The target is a DUF4288 domain-containing protein from a Hyphomicrobiaceae bacterium, and the binder is a 65-residue minibinder.

Target sequence: MFSWLRRRDEQIYPKDEMGEALYRFCSNPGKLPAEVAVWYDVYFDAEADADAVAKVLEQRRIDVMRDHDEEPNEGYGPWNIDFELPVRARHIDLKMSHDQIGRLVADYRGKIATCDISKWDGDEDE

Starting binder sequence: GLEIEASDGFRVLVNGKEVEPSPEKVVEALASGDEVVLITKNLNGQEIRYSASQVLRKLERLLRR

This is the structural model for those sequences.
């Protein structure tokens, strides 16, 4: 495959974290779906901080998974939460989501470790 | 860099040994009490490891991506 023949439109896919994630998900702008699932993996140094953020998200009816890592990733604490949100498949909306989650998490001294984009889950691939 | 060197792959280790990354193998390993680790990379290229309680959820999403 001649990948050098494909030029990335940096207005659609800016060279930031969410632009990279969107490009990896679907490099053809004409095939972008209306919405995607954005999956956030977040880590905290303290359990109480992870709980606080999880409770904020749960009040907004977001299902949150909680875990404890006995061997934390370098630069991250041992308390993990993960959750997903539907977001319009456009960079501005993805960046807004990431910034909002980033601010919430940072208020409790957490860090987003990964942010993945996947097809928004109906029951299509069940 | 071009995409010719490394794929966006992920790996599953059971008791430190790499296995084919399938949900069935992960379920079997967890049921046996084995140590299961999923290894991927964040967008900055840092290696990220997921613990046994996360592995099935994350693997299923990575396989559907």
């Amino acid at each position: 495959m001649f990948s050098w023949l494909r030029r990335r439109d940096e207005q659609i896919y800016p060279k930031d974290e969410m632009g990279e994630a969107l490009y990896r998900f679907c490099s053809n702008p004409g095939k972008l779906p209306a919405e995607v699932a954005v999956w956030y993996d977040v880590y905290f140094d303290a359990e109480a901080d992870a709980d606080a953020v999880a409770k904020v998200l749960e009040q907004r009816r977001i299902d949150v998974m909680r875990d404890h890592d006995e061997e934390p990733n370098e630069g991250y604490g041992p308390w993990n939460i993960d959750f997903e949100l539907p977001v319009r498949a456009r960079h501005i909306d993805l960046k807004m989501s990431h910034d909002q989650i980033g601010r919430l998490v940072a208020d409790y001294r957490g860090k987003i470790a990964t942010c993945d984009i996947s097809k928004w889950d109906g029951d299509e691939d069940e | 860099g071009l995409e010719i060197e490394a794929s966006d792959g992920f790996r599953v280790l059971v008791n430190g040994k790499e296995v084919e990354p399938s949900p069935e193998k992960v379920v079997e390993a967890l049921a046996s009490g084995d140590e299961v680790v999923l290894i991927t990379k964040n967008l900055n290229g840092q290696e990220i490891r997921y613990s046994a309680s996360q592995v099935l959820r994350k693997l299923e999403r990575l396989l559907r991506r």

Every structure here was modelled, and every binding outcome comes from a model's own score of the interface; nothing was measured in a lab.

The first candidate combined S53R + R61S + R64F, all near the binder's C-terminal end, and was predicted to bind worse than the starting design. In that design, helix residue S53 hydrogen-bonded to the target's D67, while R61 lay against W39 and formed a salt bridge with E84. R64 had no steady partner. The new complex was not modelled reliably enough to read its contacts, but losing R61's positive charge opposite E84 may have hurt. The starting design stayed the running best.

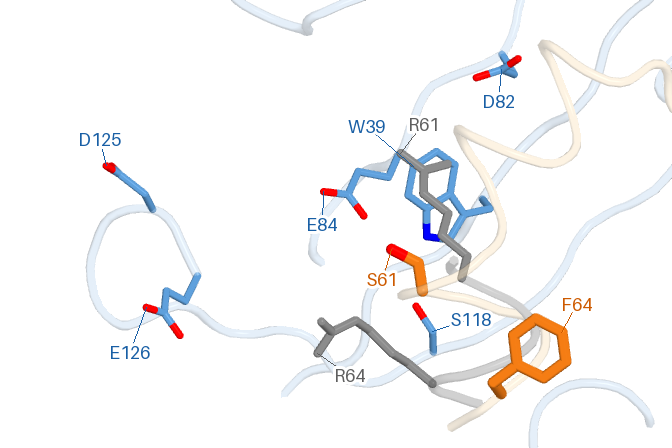
R61S and R64F, with target residues including W39, D82 and E84; the old side chains are gray, the new ones orange and the target's residues blue. Throughout, dashed lines are the polar contacts of just the one model drawn; only those that persist from model to model count as bonds in the text.

Next came L43F + S51Q, two loop substitutions, and predicted affinity rose by a large margin. L43 had touched only E17 of the target; F43 reached D16, E17 and E20. Q51 gained a hydrogen bond to E71, while the unchanged S53 lost its bond to D67. The larger phenylalanine probably covers more of the target's helix, though the pair was never separated. Both substitutions were carried forward.

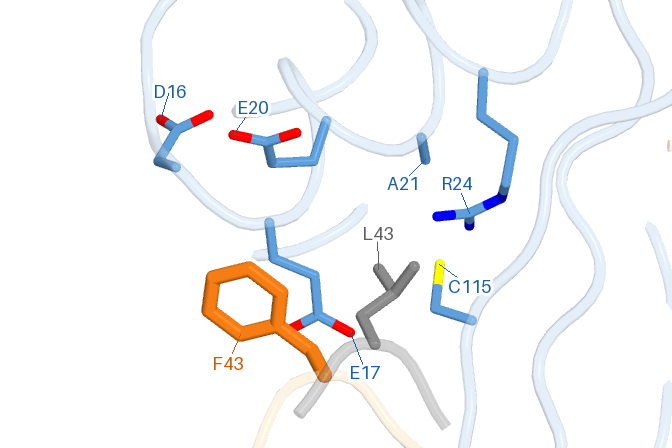
L43F beside target residues D16, E17 and E20.

N42S + Q46R changed two neighboring strands, and the candidate was predicted to bind far worse. N42 had hydrogen-bonded to Y76 and to the backbone of A113; S42 kept only the first bond. Q46 had both touched and hydrogen-bonded to Y76, and R46 did neither. F43 also moved away from D16 and E20. The lost polar links are a likely cause, but the two edits cannot be told apart. The running best was unchanged.

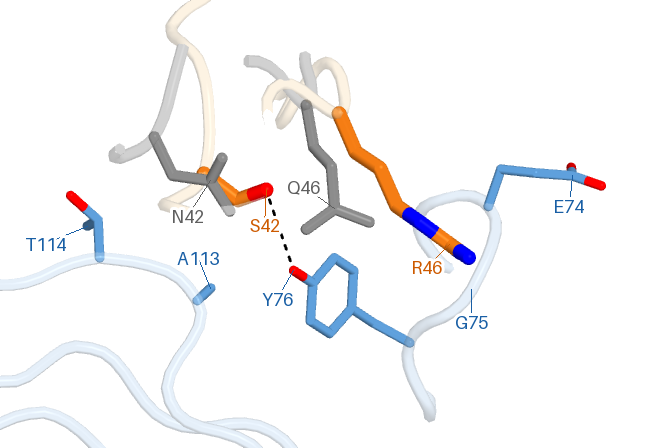
N42S and Q46R near target residues E74, Y76 and A113.

With L62M + R64Q + R65F, at the end of the second helix and the tail after it, predicted affinity fell sharply. L62 lost its contact with W39. In the running best, R64 formed salt bridges with E84 and D121, and R65 formed one with D116; Q64 and F65 formed none. Removing two positive charges from an acidic patch plausibly accounts for much of the drop. None of the three was kept.

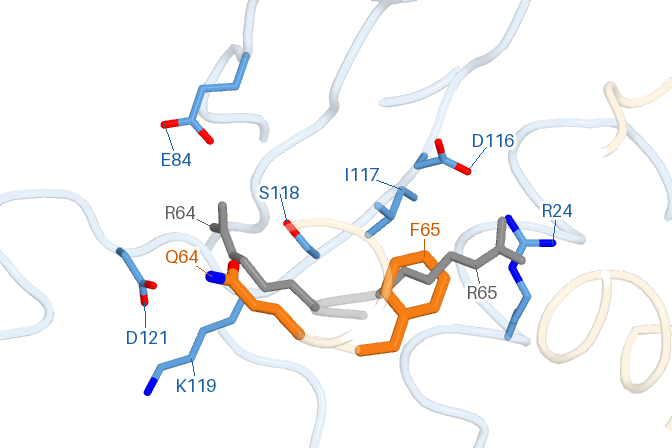
R64Q and R65F, with target residues E84, D116, K119 and D121.

G9N + Q54R + K58I was predicted to bind better. N9, in a loop, now touched R24. On the second helix, Q54 had hydrogen-bonded to D69, whereas R54 formed salt bridges with D41, D67 and D82 and hydrogen bonds to Y43 and N80. K58 gave up its own salt bridges with D41 and D82, but I58 still lay against W39. An arginine among three acids, beside an oily residue on a tryptophan, looks like a sensible division of labor. All three substitutions joined the running best.

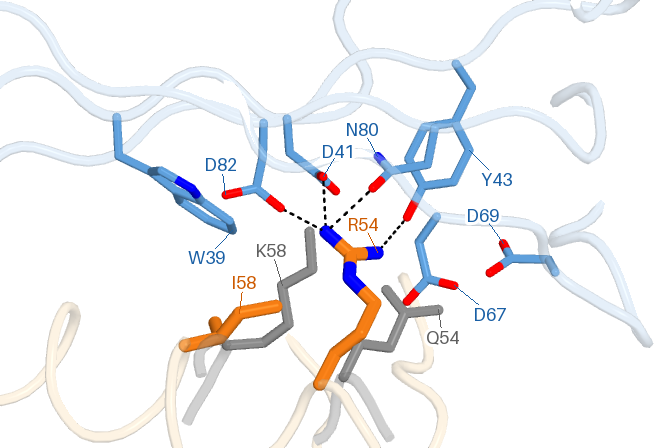
Q54R and K58I among target residues W39, D41, D67 and D82.

F43L + R54Q then altered two recently changed positions, and the result was a far worse prediction. L43 kept E17 but lost D16 and E20. Q54 kept contact with D67 and a hydrogen bond to N80, but lost all three salt bridges. A smaller side chain at one site and a missing charge at the other both fit the fall, and their shares are unknown. The running best held.

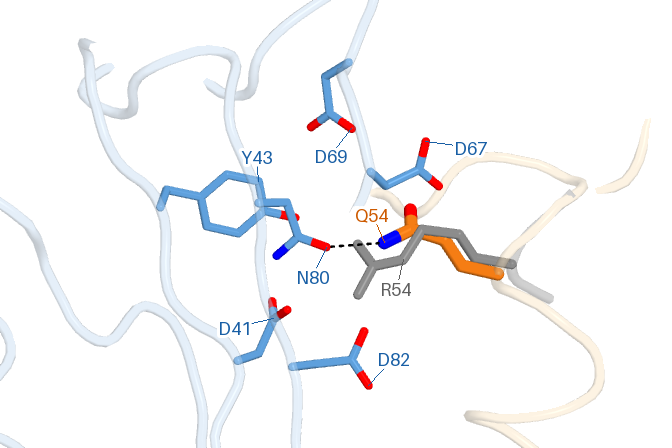
R54Q facing target residues D41, D67, N80 and D82.

L2R + A6E, near the N-terminus, left predicted affinity about the same. L2 had no steady partner, and R2 gained a hydrogen bond to S27. Position 6 had no steady contact before or after. One added polar contact at this edge seems to have counted for little. Neither substitution was carried forward.

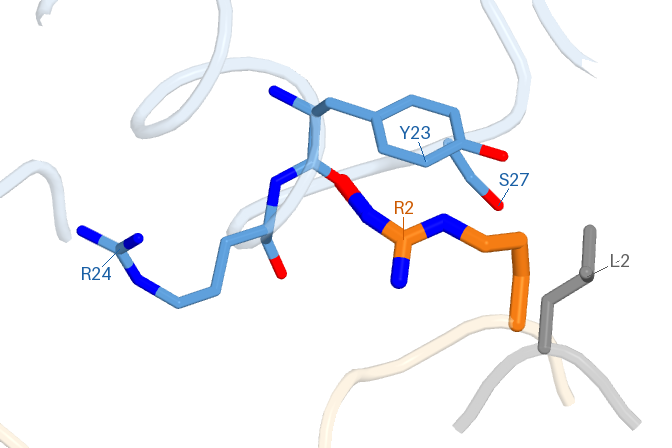
L2R near target residues Y23, R24 and S27.

The candidate with E47V + R49E + I58L was predicted to bind worse. Its listed contacts hardly moved: position 47 made at most a glancing approach to N73, position 49 kept its backbone hydrogen bond to N73, and L58 still rested on W39. The contacts therefore don't explain the loss. The running best remained in place.

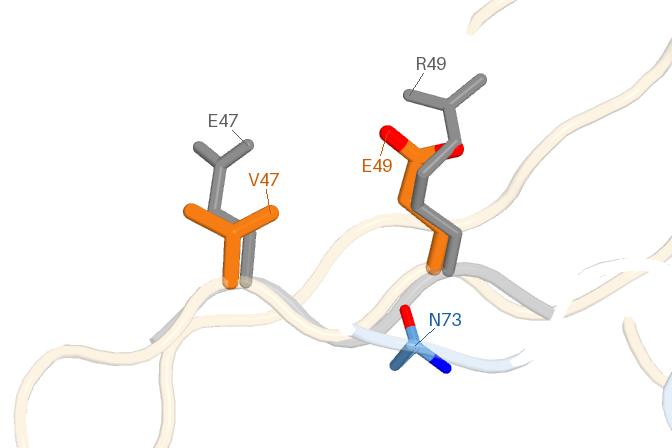
E47V and R49E near target residue N73.

Combining L2M + N42D + R65A brought a large fall in predicted affinity. Position 2 again had no steady partner. D42 kept a hydrogen bond to Y76 but lost the one to the backbone of A113. R65 had bonded to the backbone of R24 and lain against F25; A65 did neither steadily, perhaps because alanine is too short. F43 also shifted from D16 and E20 toward A113 and T114. These substitutions were dropped.

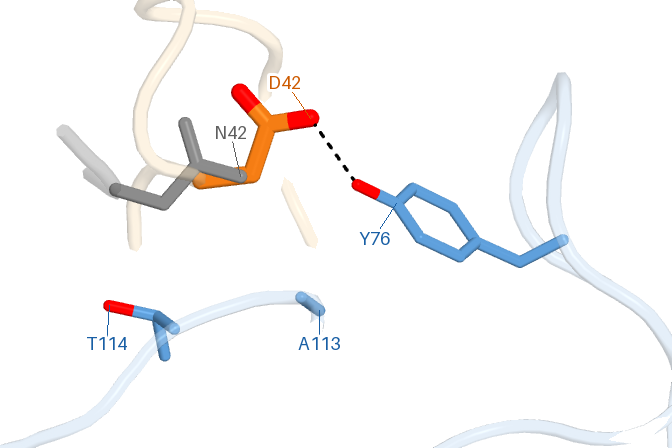
N42D near target residues Y76, A113 and T114.

A6P + K17R + T40I was predicted to bind better. In the N-terminal loop, P6 touched Y23, R24 and S27, where A6 had no steady contact. On a strand, I40 met W39 and T114, while position 17 stayed without a partner. G1 and E3 also gained backbone hydrogen bonds to R8 and R6. Greater oily contact at positions 6 and 40 may have helped, though no candidate tested either alone. The trio became part of the running best.

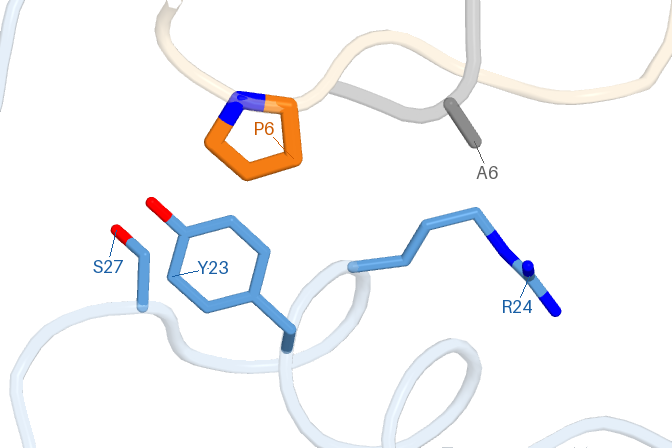
A6P near target residues Y23, R24 and S27, with the old binder laid onto the new pose.

For E3N + N42D + R54P, the model predicted far worse binding. E3 had paired with R6 through its backbone and formed salt bridges with R8 and K15; N3 had no steady contact. D42 lost both of N42's hydrogen bonds, and P54 lost every salt bridge and hydrogen bond that R54 had made. Proline cannot supply arginine's charge, which may be a large part of the problem. The running best was retained.

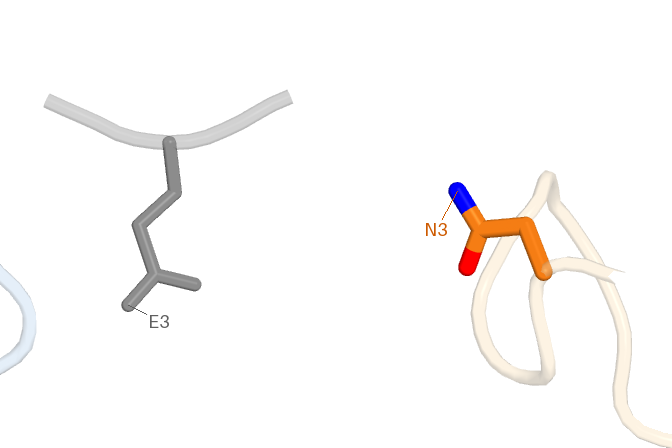
E3N, with the old binder laid onto the new pose and no target residue close enough to draw.

P6E + I48F + R64L also gave a far worse prediction. E6 lost proline's contacts with Y23, R24 and S27. F48, on a central strand, kept Y76 and A113 and added N73. L64 kept its backbone pairing with K119 but lost the salt bridge with E84 and its side chain's bond to the K119 backbone. Loss of charge at 64 is one plausible factor among three changes. None was adopted.

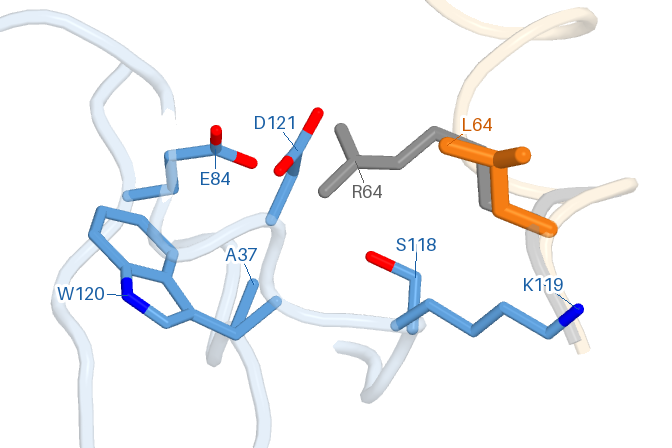
R64L near target residues E84, K119 and D121.

Predicted affinity also dropped heavily with N9D + I48Q + R65M. D9 exchanged a simple contact with R24 for a salt bridge, and Q48 kept Y76 and A113 while adding a hydrogen bond to N73. M65, however, lost F25. The gains evidently did not compensate; a polar side chain may suit position 48 poorly. The running best stood.

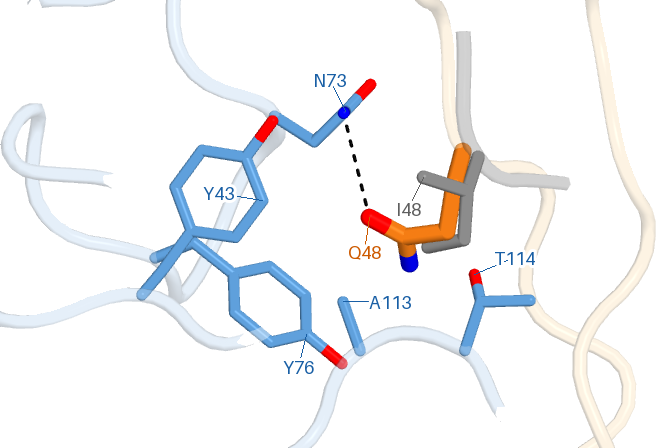
I48Q near target residues N73, Y76 and A113.

G1S + E5P, at the binder's first strand, came out about the same. G1's backbone hydrogen bond to R8 disappeared, as did E5's contact and backbone bond with W4 and its salt bridge with R6. E3 lost its salt bridges too. These edge contacts therefore look largely dispensable in the model. With no clear gain, the substitutions were set aside.

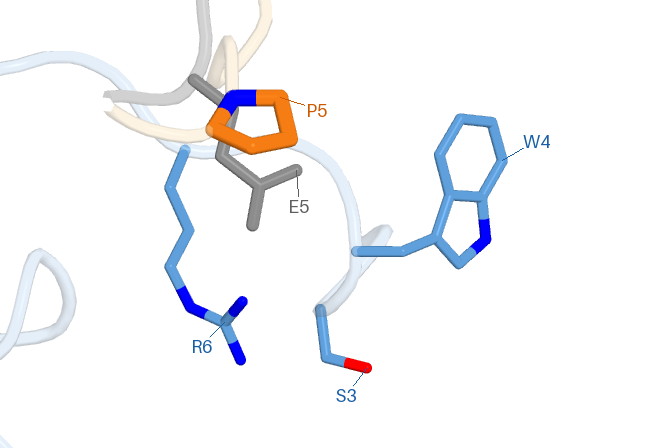
E5P near target residues S3, W4 and R6.

S7A + I48R + R49A was predicted to bind far worse. Position 7 had no steady contact in either version. R48 still touched Y76 and A113, adding N73 and a hydrogen bond to Y76, while A49 kept the backbone bond to N73. The contacts alone don't account for so large a loss, although a charged side chain in an oily one's place is a possible reason. The running best was unaltered.

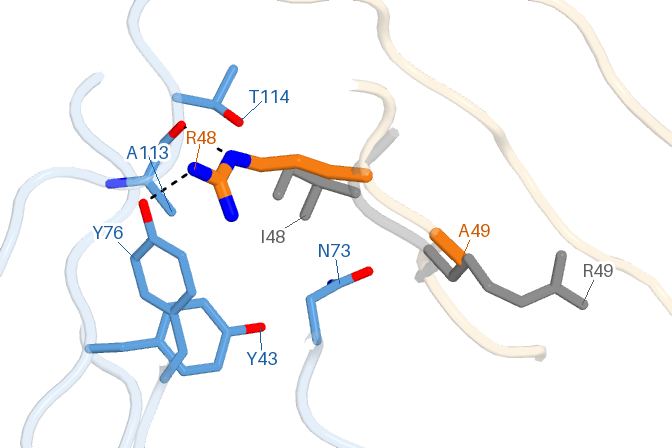
I48R and R49A near target residues N73, Y76 and A113.

G1S + E5P returned with Y50H added, and predicted affinity was again about level with the running best. Strand residue Y50 had touched W39 and D41 and hydrogen-bonded to D41 and T114; H50 kept only the bond to D41. Meanwhile, R49's side chain gained bonds to the backbones of E71 and P72, which may have offset the loss. Nothing was carried forward.

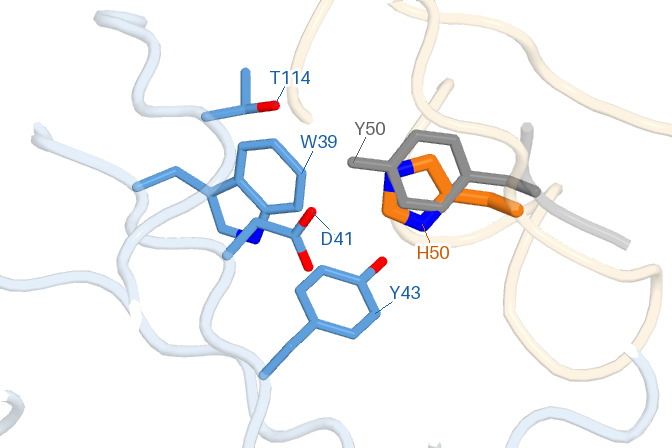
Y50H near target residues W39, D41 and T114.

N9Q + N42W was predicted to bind far worse. Q9 lost R24. W42 touched T114 and D116 but made neither of asparagine's hydrogen bonds, to Y76 and the A113 backbone. The bulky, mostly nonpolar tryptophan seems a poor stand-in there, though N9Q may have contributed. The running best stayed put.

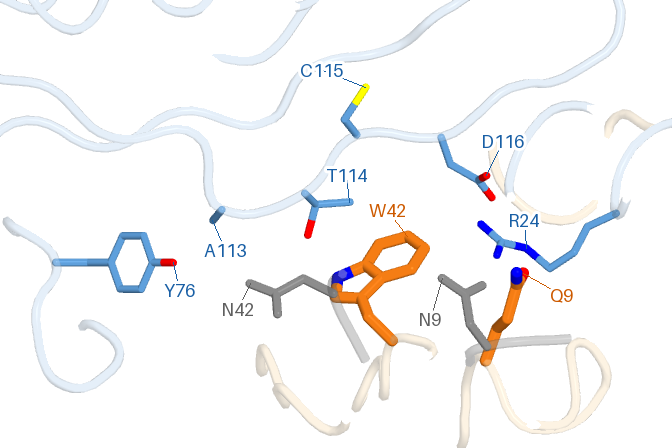
N42W and N9Q, with target residues including R24, Y76, T114 and D116.

Q46F + R54H + L62T brought another large predicted loss. F46 still touched Y76 but could not hydrogen-bond to it through its side chain. H54 kept one hydrogen bond, to D41, in place of arginine's three salt bridges, and T62 lost contact with D116. Weaker charge pairing at 54 is a reasonable suspect, not an isolated cause. All three were rejected.

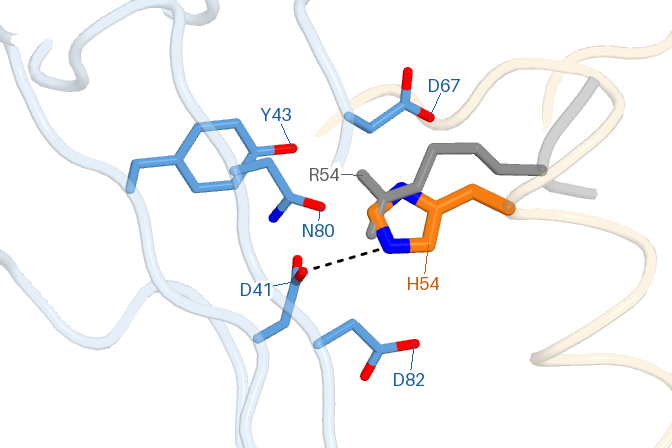
R54H near target residues D41, D67, N80 and D82.

G1D + E3D left predicted affinity about the same. D1 lost the backbone bond to R8. D3 lost the salt bridges with R8 and K15, but touched R7 and bonded to the backbone of R8. As before, rearranging this edge cost little in the model, and the running best did not change.

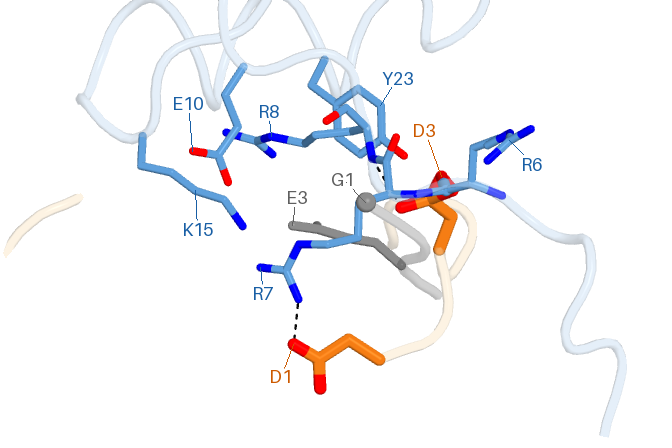
G1D and E3D near target residues R7, R8 and K15.

The overall best was therefore the candidate that introduced A6P + K17R + T40I, on top of L43F + S51Q and G9N + Q54R + K58I. It was predicted to bind far better than the starting design.

Final binder sequence: GLEIEPSDNFRVLVNGREVEPSPEKVVEALASGDEVVLIIKNFNGQEIRYQASRVLRILERLLRR

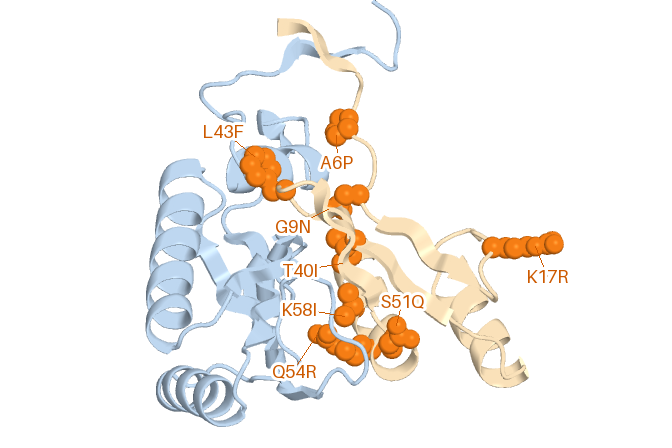
The whole final complex, with the target pale blue, the binder pale orange and the side chains that differ from the start shown as orange spheres.

What this target wants, as far as the predictions go, is positive charge facing its acids and oily side chains on its exposed aromatics. Position 54 favors arginine, which reaches D41, D67 and D82; glutamine, proline and histidine all appeared in far worse candidates. Arginines at 61, 64 and 65 are also best kept, since every candidate that replaced one was predicted to bind worse, always alongside other changes.

Position 43 favors phenylalanine against D16, E17 and E20. Position 58 favors isoleucine on W39, and 48 favors isoleucine by Y76 and A113: phenylalanine, glutamine and arginine there all came with large losses, even where contacts were kept. Asparagine at 42 and glutamine at 46 suit their polar links to Y76, with N42 also holding the A113 backbone. Proline at 6 and isoleucine at 40 arrived together in a better candidate, so their separate worth is unproven.

The predictions advise against trading away the arginines, swapping N42, or putting polar or charged groups at 48. They are more forgiving at positions 1, 3 and 5, where some changes cost little. Because most substitutions were tested in groups, these are preferences to test one at a time, not settled rules.